Researcher: The target is a MORN repeat variant from Aquimarina.

Target sequence: MKLLFTLIFLFGSTQYINKDITRKVISDDDYNYTFYVSNKNTSSYQDFKEYHWYKSGKIHSSFGGGDGQILHGHYNKTYRDNGIAEQGGFYYGLKNDTWRNWYENGKIKNISNWQKGFLSGTYNEFTESGVLLVSGKYKNNKKHGRWISHNTNDTLYFKKGEKVIKEAAEEEIEDDKKKGIIVKTKDFFKDIFRKKTPEEKEKAKKEKEIRKQKKEIDKRKELVKKKEASKKNTRKKQ

Starting minibinder sequence: MSEEEYYEINIKVPDEVEVLAFVQDLIEGLKELGLENRKDYTLFNQEDGNTVTMRLYNPEKLKKALEE

This is the structural model for those sequences.
Amino acid sequence: MKLLFTLIFLFGSTQYINKDITRKVISDDDYNYTFYVSNKNTSSYQDFKEYHWYKSGKIHSSFGGGDGQILHGHYNKTYRDNGIAEQGGFYYGLKNDTWRNWYENGKIKNISNWQKGFLSGTYNEFTESGVLLVSGKYKNNKKHGRWISHNTNDTLYFKKGEKVIKEAAEEEIEDDKKKGIIVKTKDFFKDIFRKKTPEEKEKAKKEKEIRKQKKEIDKRKELVKKKEASKKNTRKKQ
Amino acid sequence: MSEEEYYEINIKVPDEVEVLAFVQDLIEGLKELGLENRKDYTLFNQEDGNTVTMRLYNPEKLKKALEE
Repeated sequence: MKLLFTLIFLFGSTQYINKDITRKVISDDDYNYTFYVSNKNTSSYQDFKEYHWYKSGKIHSSFGGGDGQILHGHYNKTYRDNGIAEQGGFYYGLKNDTWRNWYENGKIKNISNWQKGFLSGTYNEFTESGVLLVSGKYKNNKKHGRWISHNTNDTLYFKKGEKVIKEAAEEEIEDDKKKGIIVKTKDFFKDIFRKKTPEEKEKAKKEKEIRKQKKEIDKRKELVKKKEASKKNTRKKQ
Repeated sequence: MSEEEYYEINIKVPDEVEVLAFVQDLIEGLKELGLENRKDYTLFNQEDGNTVTMRLYNPEKLKKALEE
């Protein structure tokens, strides 16, 4: 009876994957793309993750969700001459497992590792001549541990994306962390919504009025031209 | 129409900053200011890998939070 149970598990695991995805082939001016989209809807999105989706002949991405068919499965990108440029896989819109990028000369550019949309694991970067330039690890999108710049033999240590002397930095209190995030976010957007000075408001108001007056003057000039042309035509028929 | 009524902001992320970590902090900060991702704004990573585009559908809500 154990043999029959084993055979059922093997057959059950191999039959369902191909019916749930559709292969797509697209091109733009620079690249050819081969990828797969899910025929099934995802049931939930995570707000801070970057999702990749297909719509209207293009691959798009956005954080926290998508607006078309979610990429799922193997991804292949080639240069115009069909040399490989990028290769990896998606798990319901999210980069997953090993991703590789190549220079146009065919040499590896970088290798990164992903856990369902999180950059996590070993990272290696190379020069166009194939020499290892940078190596390190990511944990949840942030540099972690030892990072080596091989061209200078510099070694840096990171914890949660911040440079440290070699030991981990102390954790912040949650309330202090929230205050820092609020101030940082406010400072970041300050210039976009700067209130105009009364002088700037008055200048803009005057400029709008001048444009309106000029537009009306131009309309009157056109009307006078039409009236004068009509008068000339009437007199000639005489 | 909500699709044409947005303020677009292009954010160039410095080379020394990891874009995915930057976006995570930005979303958290906007949440603490009372803005919801994919409701008040959307975020896109540009193909150059270090520019994040924000489409802000509710600029008045963000402006008010910045003034407090």

Modeller: Every structure and binding outcome discussed here is computed, not measured.

Researcher: The first round is L20P, in the binder's first helix, where leucine touches target F63, W114 and N141. How does it fare against the starting design, our reference?

Modeller: It is predicted to fare worse, so the reference stays. Proline keeps only N141, and binder N45 picks up target E50. Losing aromatic contacts may be costly in this sequence context.

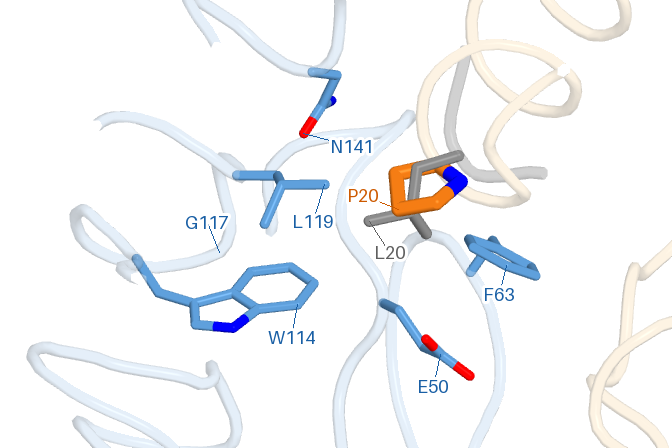
L20P near target F63, W114 and N141, with the old side chain gray, the new one orange and target residues blue. The close-ups each come from a single predicted structure, whose polar contacts are dashed; a bond that most other predictions lack is treated as absent in the text.

Researcher: N45, on the binder's second strand, rests against target F63. Does binding rise after N45R?

Modeller: Yes, predicted binding rises, and this becomes the reference. Arginine trades F63 for a salt bridge with target E50, and that charge pairing probably explains the gain.

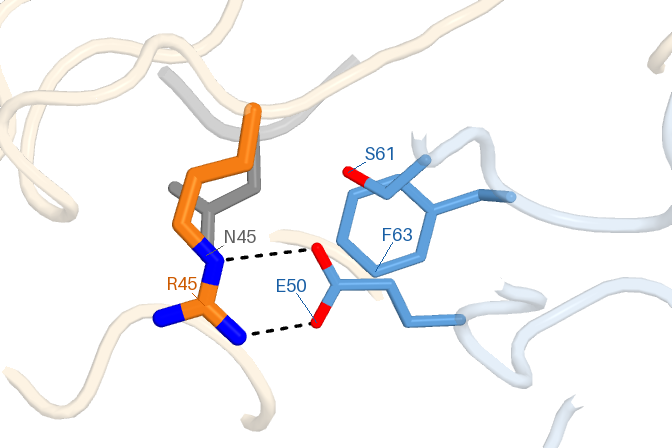
N45R beside target E50, S61 and F63.

Researcher: Should I expect a boost from L20P with R45I? The leucine touches target F63, W114 and N141, and the arginine pairs with E50.

Modeller: No, expect a large decline. Proline again keeps only N141. Isoleucine touches target E50 and F63 and hydrogen-bonds to E50 through its backbone, but cannot form the salt bridge. That loss probably compounds the proline's cost.

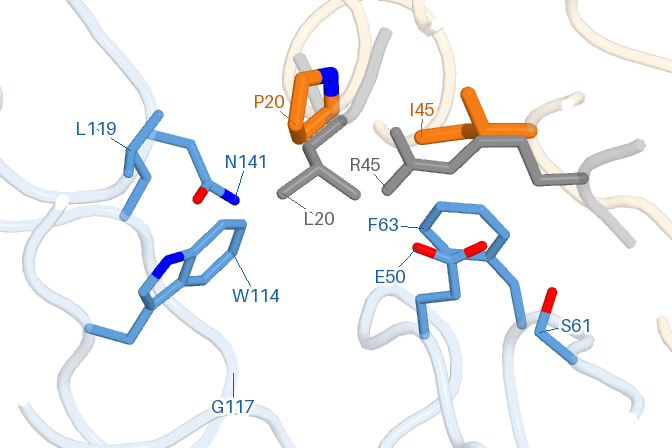
L20P and R45I with target E50, F63, W114 and N141.

Researcher: Binder A21, in the first helix, touches target K142, while loop residue N37 hydrogen-bonds to target D47 and the backbones of D47 and F63. Do A21S and N37S weaken the binder?

Modeller: Yes, it is predicted to be weaker. S21 only grazes target N141 and K142, and S37 touches D47 without those hydrogen bonds. Serine may be too short to replace asparagine, though either substitution could be responsible.

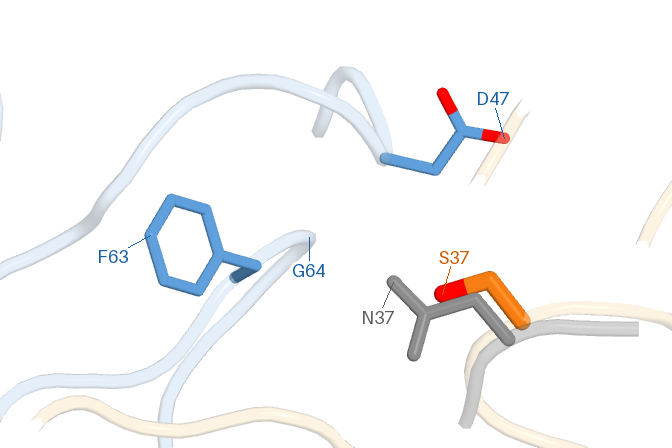
N37S beside target D47, F63 and G64.

Researcher: Binder Q24, in the first helix, lies against target F48, and F44, on the second strand, against S62. With Q24M and F44Y, would the binder hold more firmly?

Modeller: Yes, more firmly in the predictions, and both join the reference. M24 adds target N141, and Y44 adds W53. Binder R45 gains a backbone hydrogen bond with target S61, while binder L20 exchanges F63 for E50 and L119. Methionine may suit F48's nonpolar ring better, but neither substitution is tested alone.

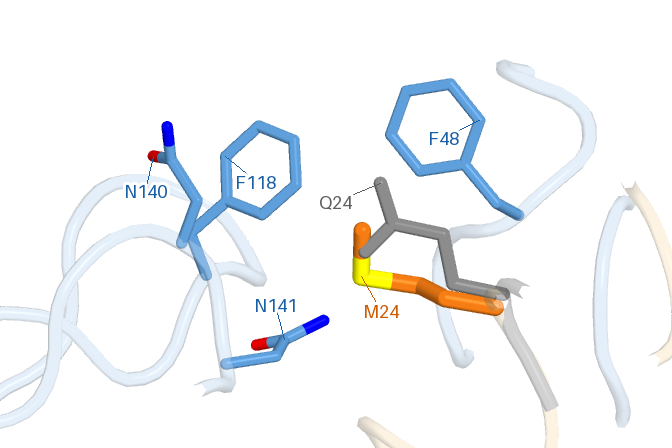
Q24M among target F48, F118 and N141.

Researcher: What would you expect E68S to do? This terminal binder residue only brushes target K186.

Modeller: Probably nothing: predicted binding is about the same, so the reference stays. Serine is just as peripheral as glutamate.

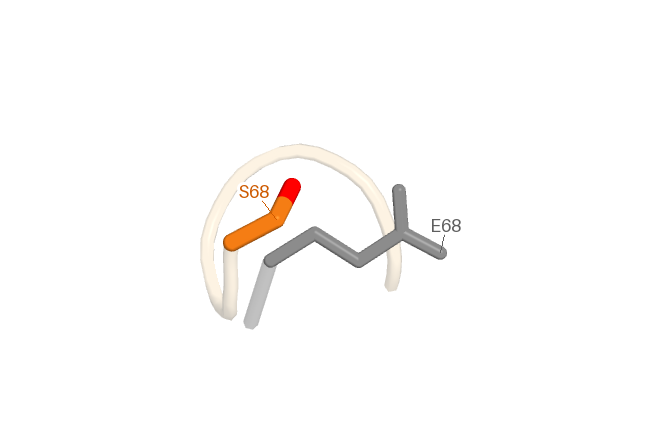
E68S, with no target residue near enough to draw.

Researcher: Binder E28, in the first helix, touches target I181. In the second helix, P59 grazes target F193 and K63 rests on it. How does a variant with E28L, P59W and K63I fare?

Modeller: About equally, by prediction, and it is not kept. L28 leaves I181 and skims target F48, W59 skims A204, and I63 retains F193. The original charges seem dispensable in this combination.

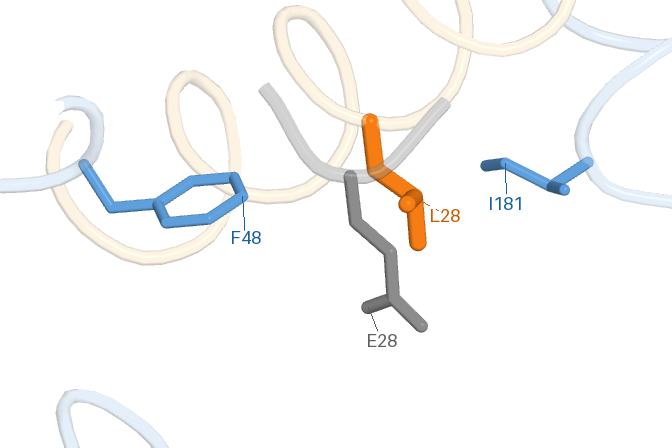
E28L with target F48 and I181.

Researcher: G29, in the binder's first helix, hardly reaches target I181 and T185. Does binding rise after G29Y?

Modeller: No, predicted binding falls sharply. Tyrosine meets target I182, T185 and F189, but contacts shift elsewhere: binder V17, L20 and F22 lose Y138, L119 and F188 respectively, while others form. The bulky ring may wedge the helices out of their fit.

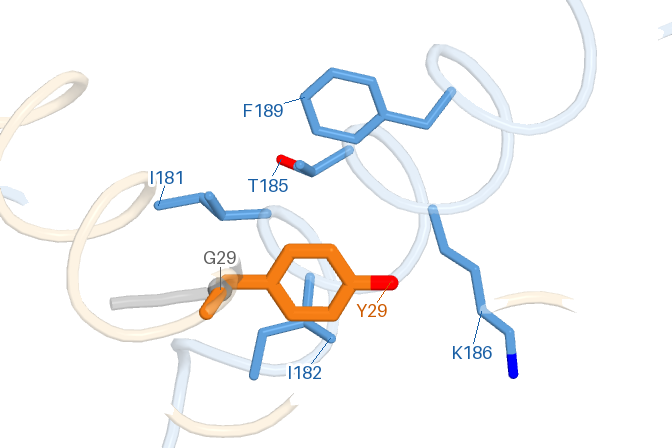
G29Y against target I182, T185 and F189.

Researcher: Binder L20 now touches target E50, W114, L119 and N141. Nearby F22 rests on target F188, and second-helix A65 grazes K186. Should I expect L20Y, F22Y and A65S to boost binding?

Modeller: No, expect a decline. Y20 hydrogen-bonds to E50 but loses L119, Y22 mostly leaves F188, and S65 remains marginal. Lost nonpolar packing may outweigh the new contacts, though the effects cannot be separated.

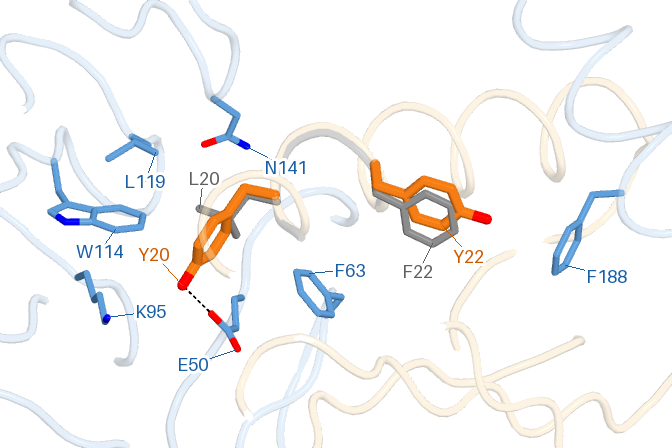
L20Y and F22Y with target E50, W114, L119 and F188.

Researcher: V17, in the binder's first helix, sits against target Y123 and Y138. Does V17I make a weaker binder?

Modeller: No, predicted binding is essentially unchanged, and valine stays. Isoleucine keeps both tyrosines and gains target L119 as binder L20 loses it, possibly an even exchange.

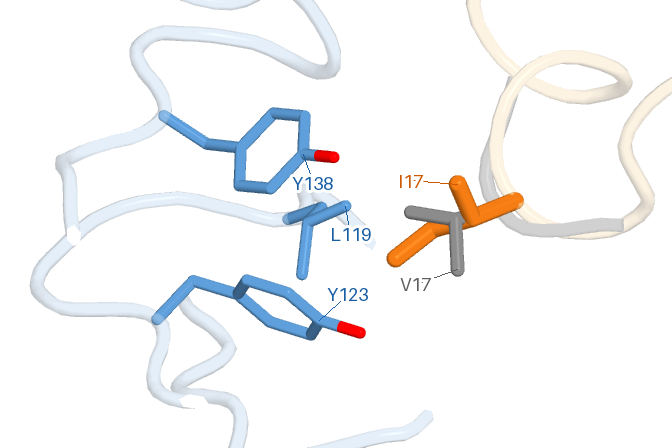
V17I beside target L119, Y123 and Y138.

Researcher: Would L20P, F22R and K31R, all in the first helix, give a firmer hold? L20 touches target E50, W114, L119 and N141, F22 touches F188, and K31 has no steady partner.

Modeller: Yes, a firmer hold is predicted, and all three enter the reference. P20 keeps W114 and N141, while R22 only grazes F188 and R31 grazes target F48. Binder Y7 gains target F193, and A21 gains N141. These contacts do not readily explain the gain. Proline retains W114 this time, so its effect may depend on the surrounding sequence.

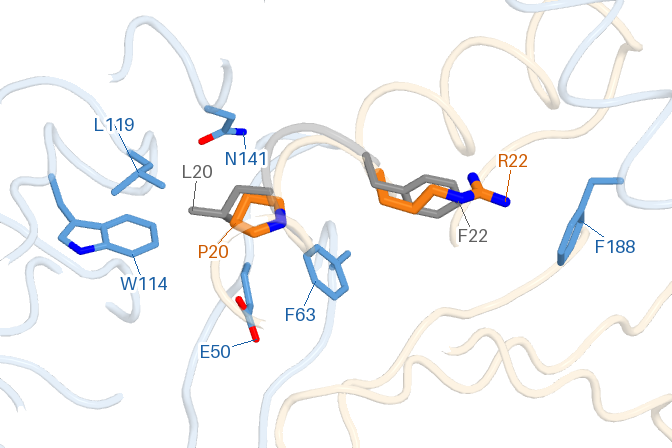
L20P and F22R with target W114, N141 and F188.

Researcher: What would you expect from V17L with E68M? The valine touches target Y123 and Y138, and the glutamate brushes K186.

Modeller: Probably no change in modelled binding, so neither is kept. L17 swaps Y138 for target L119, M68 reaches K190 and F193, and binder E18 loses its hydrogen bond to Y138. Gains and losses may cancel.

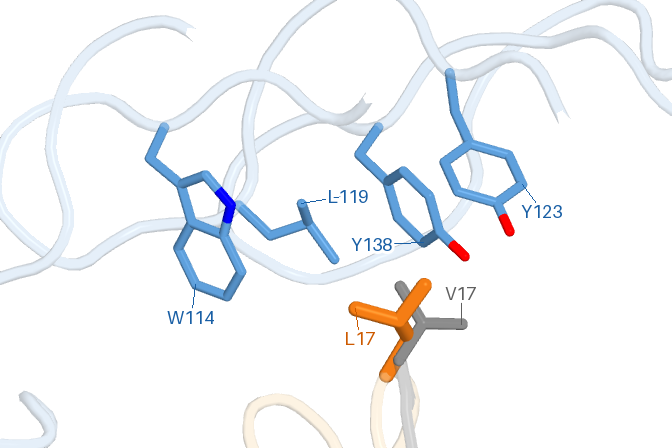
V17L among target L119, Y123 and Y138.

Researcher: Binder A21 touches target N141, R31 skims F48, and loop residue E36 has no stable contact. How do A21G, R31K and E36S fare together?

Modeller: About equally in the predictions, leaving the reference unchanged. Glycine hardly reaches target N141 and K142, and the other two have no steady partner. These side chains appear to contribute little.

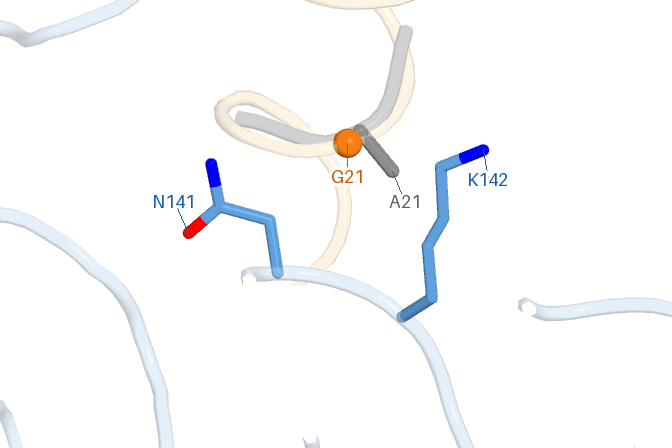
A21G beside target N141 and K142.

Researcher: Binder M24 lies against target F48 and K142, while R45 pairs with E50 and shares a backbone hydrogen bond with S61. Does binding rise after M24R with R45F?

Modeller: No, predicted binding drops steeply. The binder cannot be placed reliably, so its new contacts are unknown. Removing the salt bridge and bringing a positive charge near target K142 are both plausible causes.

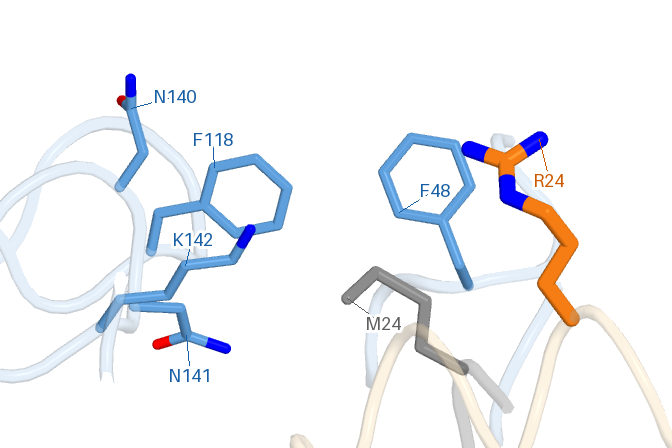
M24R with target F48, N141 and K142.

Researcher: Should I expect a boost from M24H, I27M and P59E? M24 touches target F48 and K142, its helix neighbor I27 touches D47 and F48, and P59 now lacks a steady partner.

Modeller: No, expect a large decline. H24 keeps F48 and hydrogen-bonds to target N141, M27 loses D47, and E59 reaches F193. Binder V17 loses target Y123 and Y138, and E18 moves its hydrogen bond from Y138 to Y123. The first helix may sit less well, but no single substitution can be blamed.

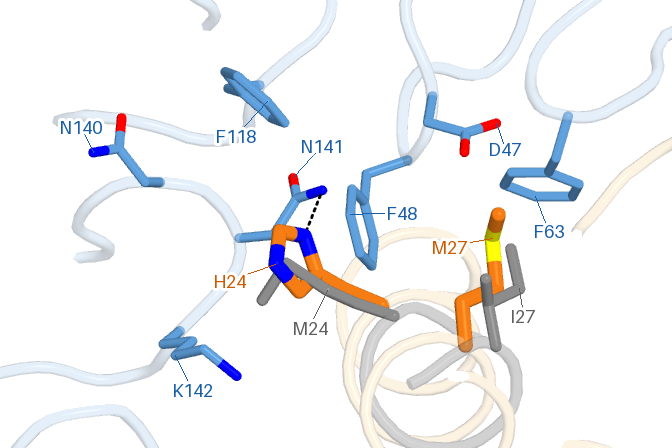
M24H and I27M near target D47, F48 and N141.

Researcher: Binder V23, in the first helix, touches target F63. L66, in the second, touches K186, F189 and F193, and E68 brushes K186. Do V23M, L66V and E68I weaken binding?

Modeller: No, predicted binding is about unchanged, and the reference stands. M23 keeps F63, V66 loses F189 and F193, and both V66 and I68 reach target K190. New bonds from binder R38 and Y44 to target D67 may compensate.

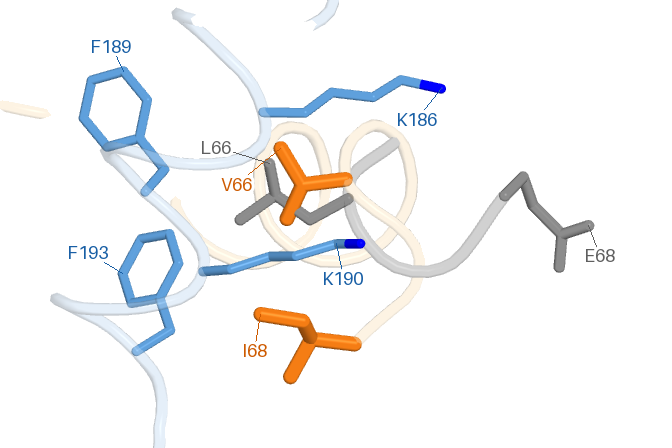
L66V and E68I with target K186, F189, K190 and F193.

Researcher: With V23Y and P59W, would the binder hold more firmly? The valine rests on target F63, and the proline has no stable contact.

Modeller: No, far less firmly, by prediction. Y23 still touches F63 and W59 finds no partner. Binder E18 loses its hydrogen bond to target Y138, and L62 and K63 lose F193. A rigid tyrosine may crowd a site that accommodates flexible methionine, though tryptophan could also disturb the second helix.

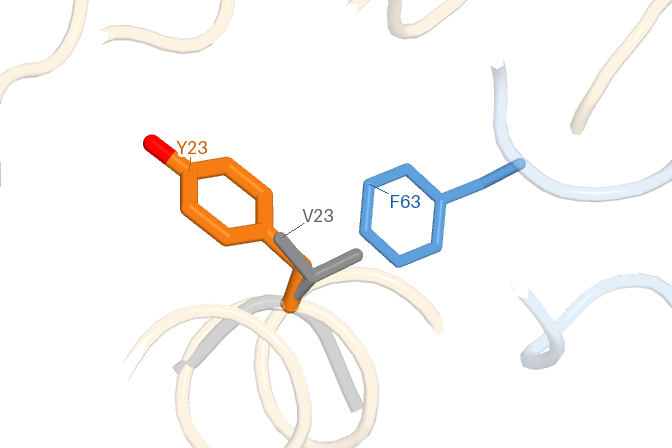
V23Y beside target F63.

Researcher: Which design is best overall?

Modeller: The round eleven reference, carrying L20P, F22R, Q24M, K31R, F44Y and N45R. It is predicted to bind far better than the start, with a confidently modelled interface.

Final sequence: MSEEEYYEINIKVPDEVEVPARVMDLIEGLRELGLENRKDYTLYRQEDGNTVTMRLYNPEKLKKALEE

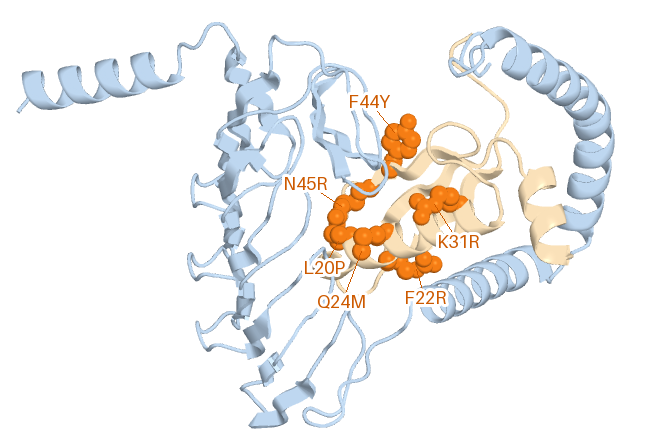
The final complex, with the target pale blue, the binder pale orange and side chains that differ from the start as orange spheres.

Researcher: What does this target want from a binder?

Modeller: The predictions favor arginine at binder position 45 to pair with target E50, the only gain traced to a single substitution. They also favor backbone hydrogen bonds from that strand to target S61 and F63, tyrosine at 44 against W53, and asparagine at 37 bonding to D47.

Along the binder's first helix, they favor moderately sized nonpolar side chains: 17 against target Y123 and Y138, 23 against F63, and 24 and 27 against F48. Binder I9, I11, L26, L30, M54 and L62 cover the target's hydrophobic F188, F189, I192 and F193, although no round varies them.

The predictions argue against a bulky ring at binder position 29 and, from combined substitutions only, against tyrosine at 23, arginine or histidine at 24, serine at 37 and hydrophobic replacements at 45. Proline at 20 depends on context, and extra contacts at 68 bring no evident benefit.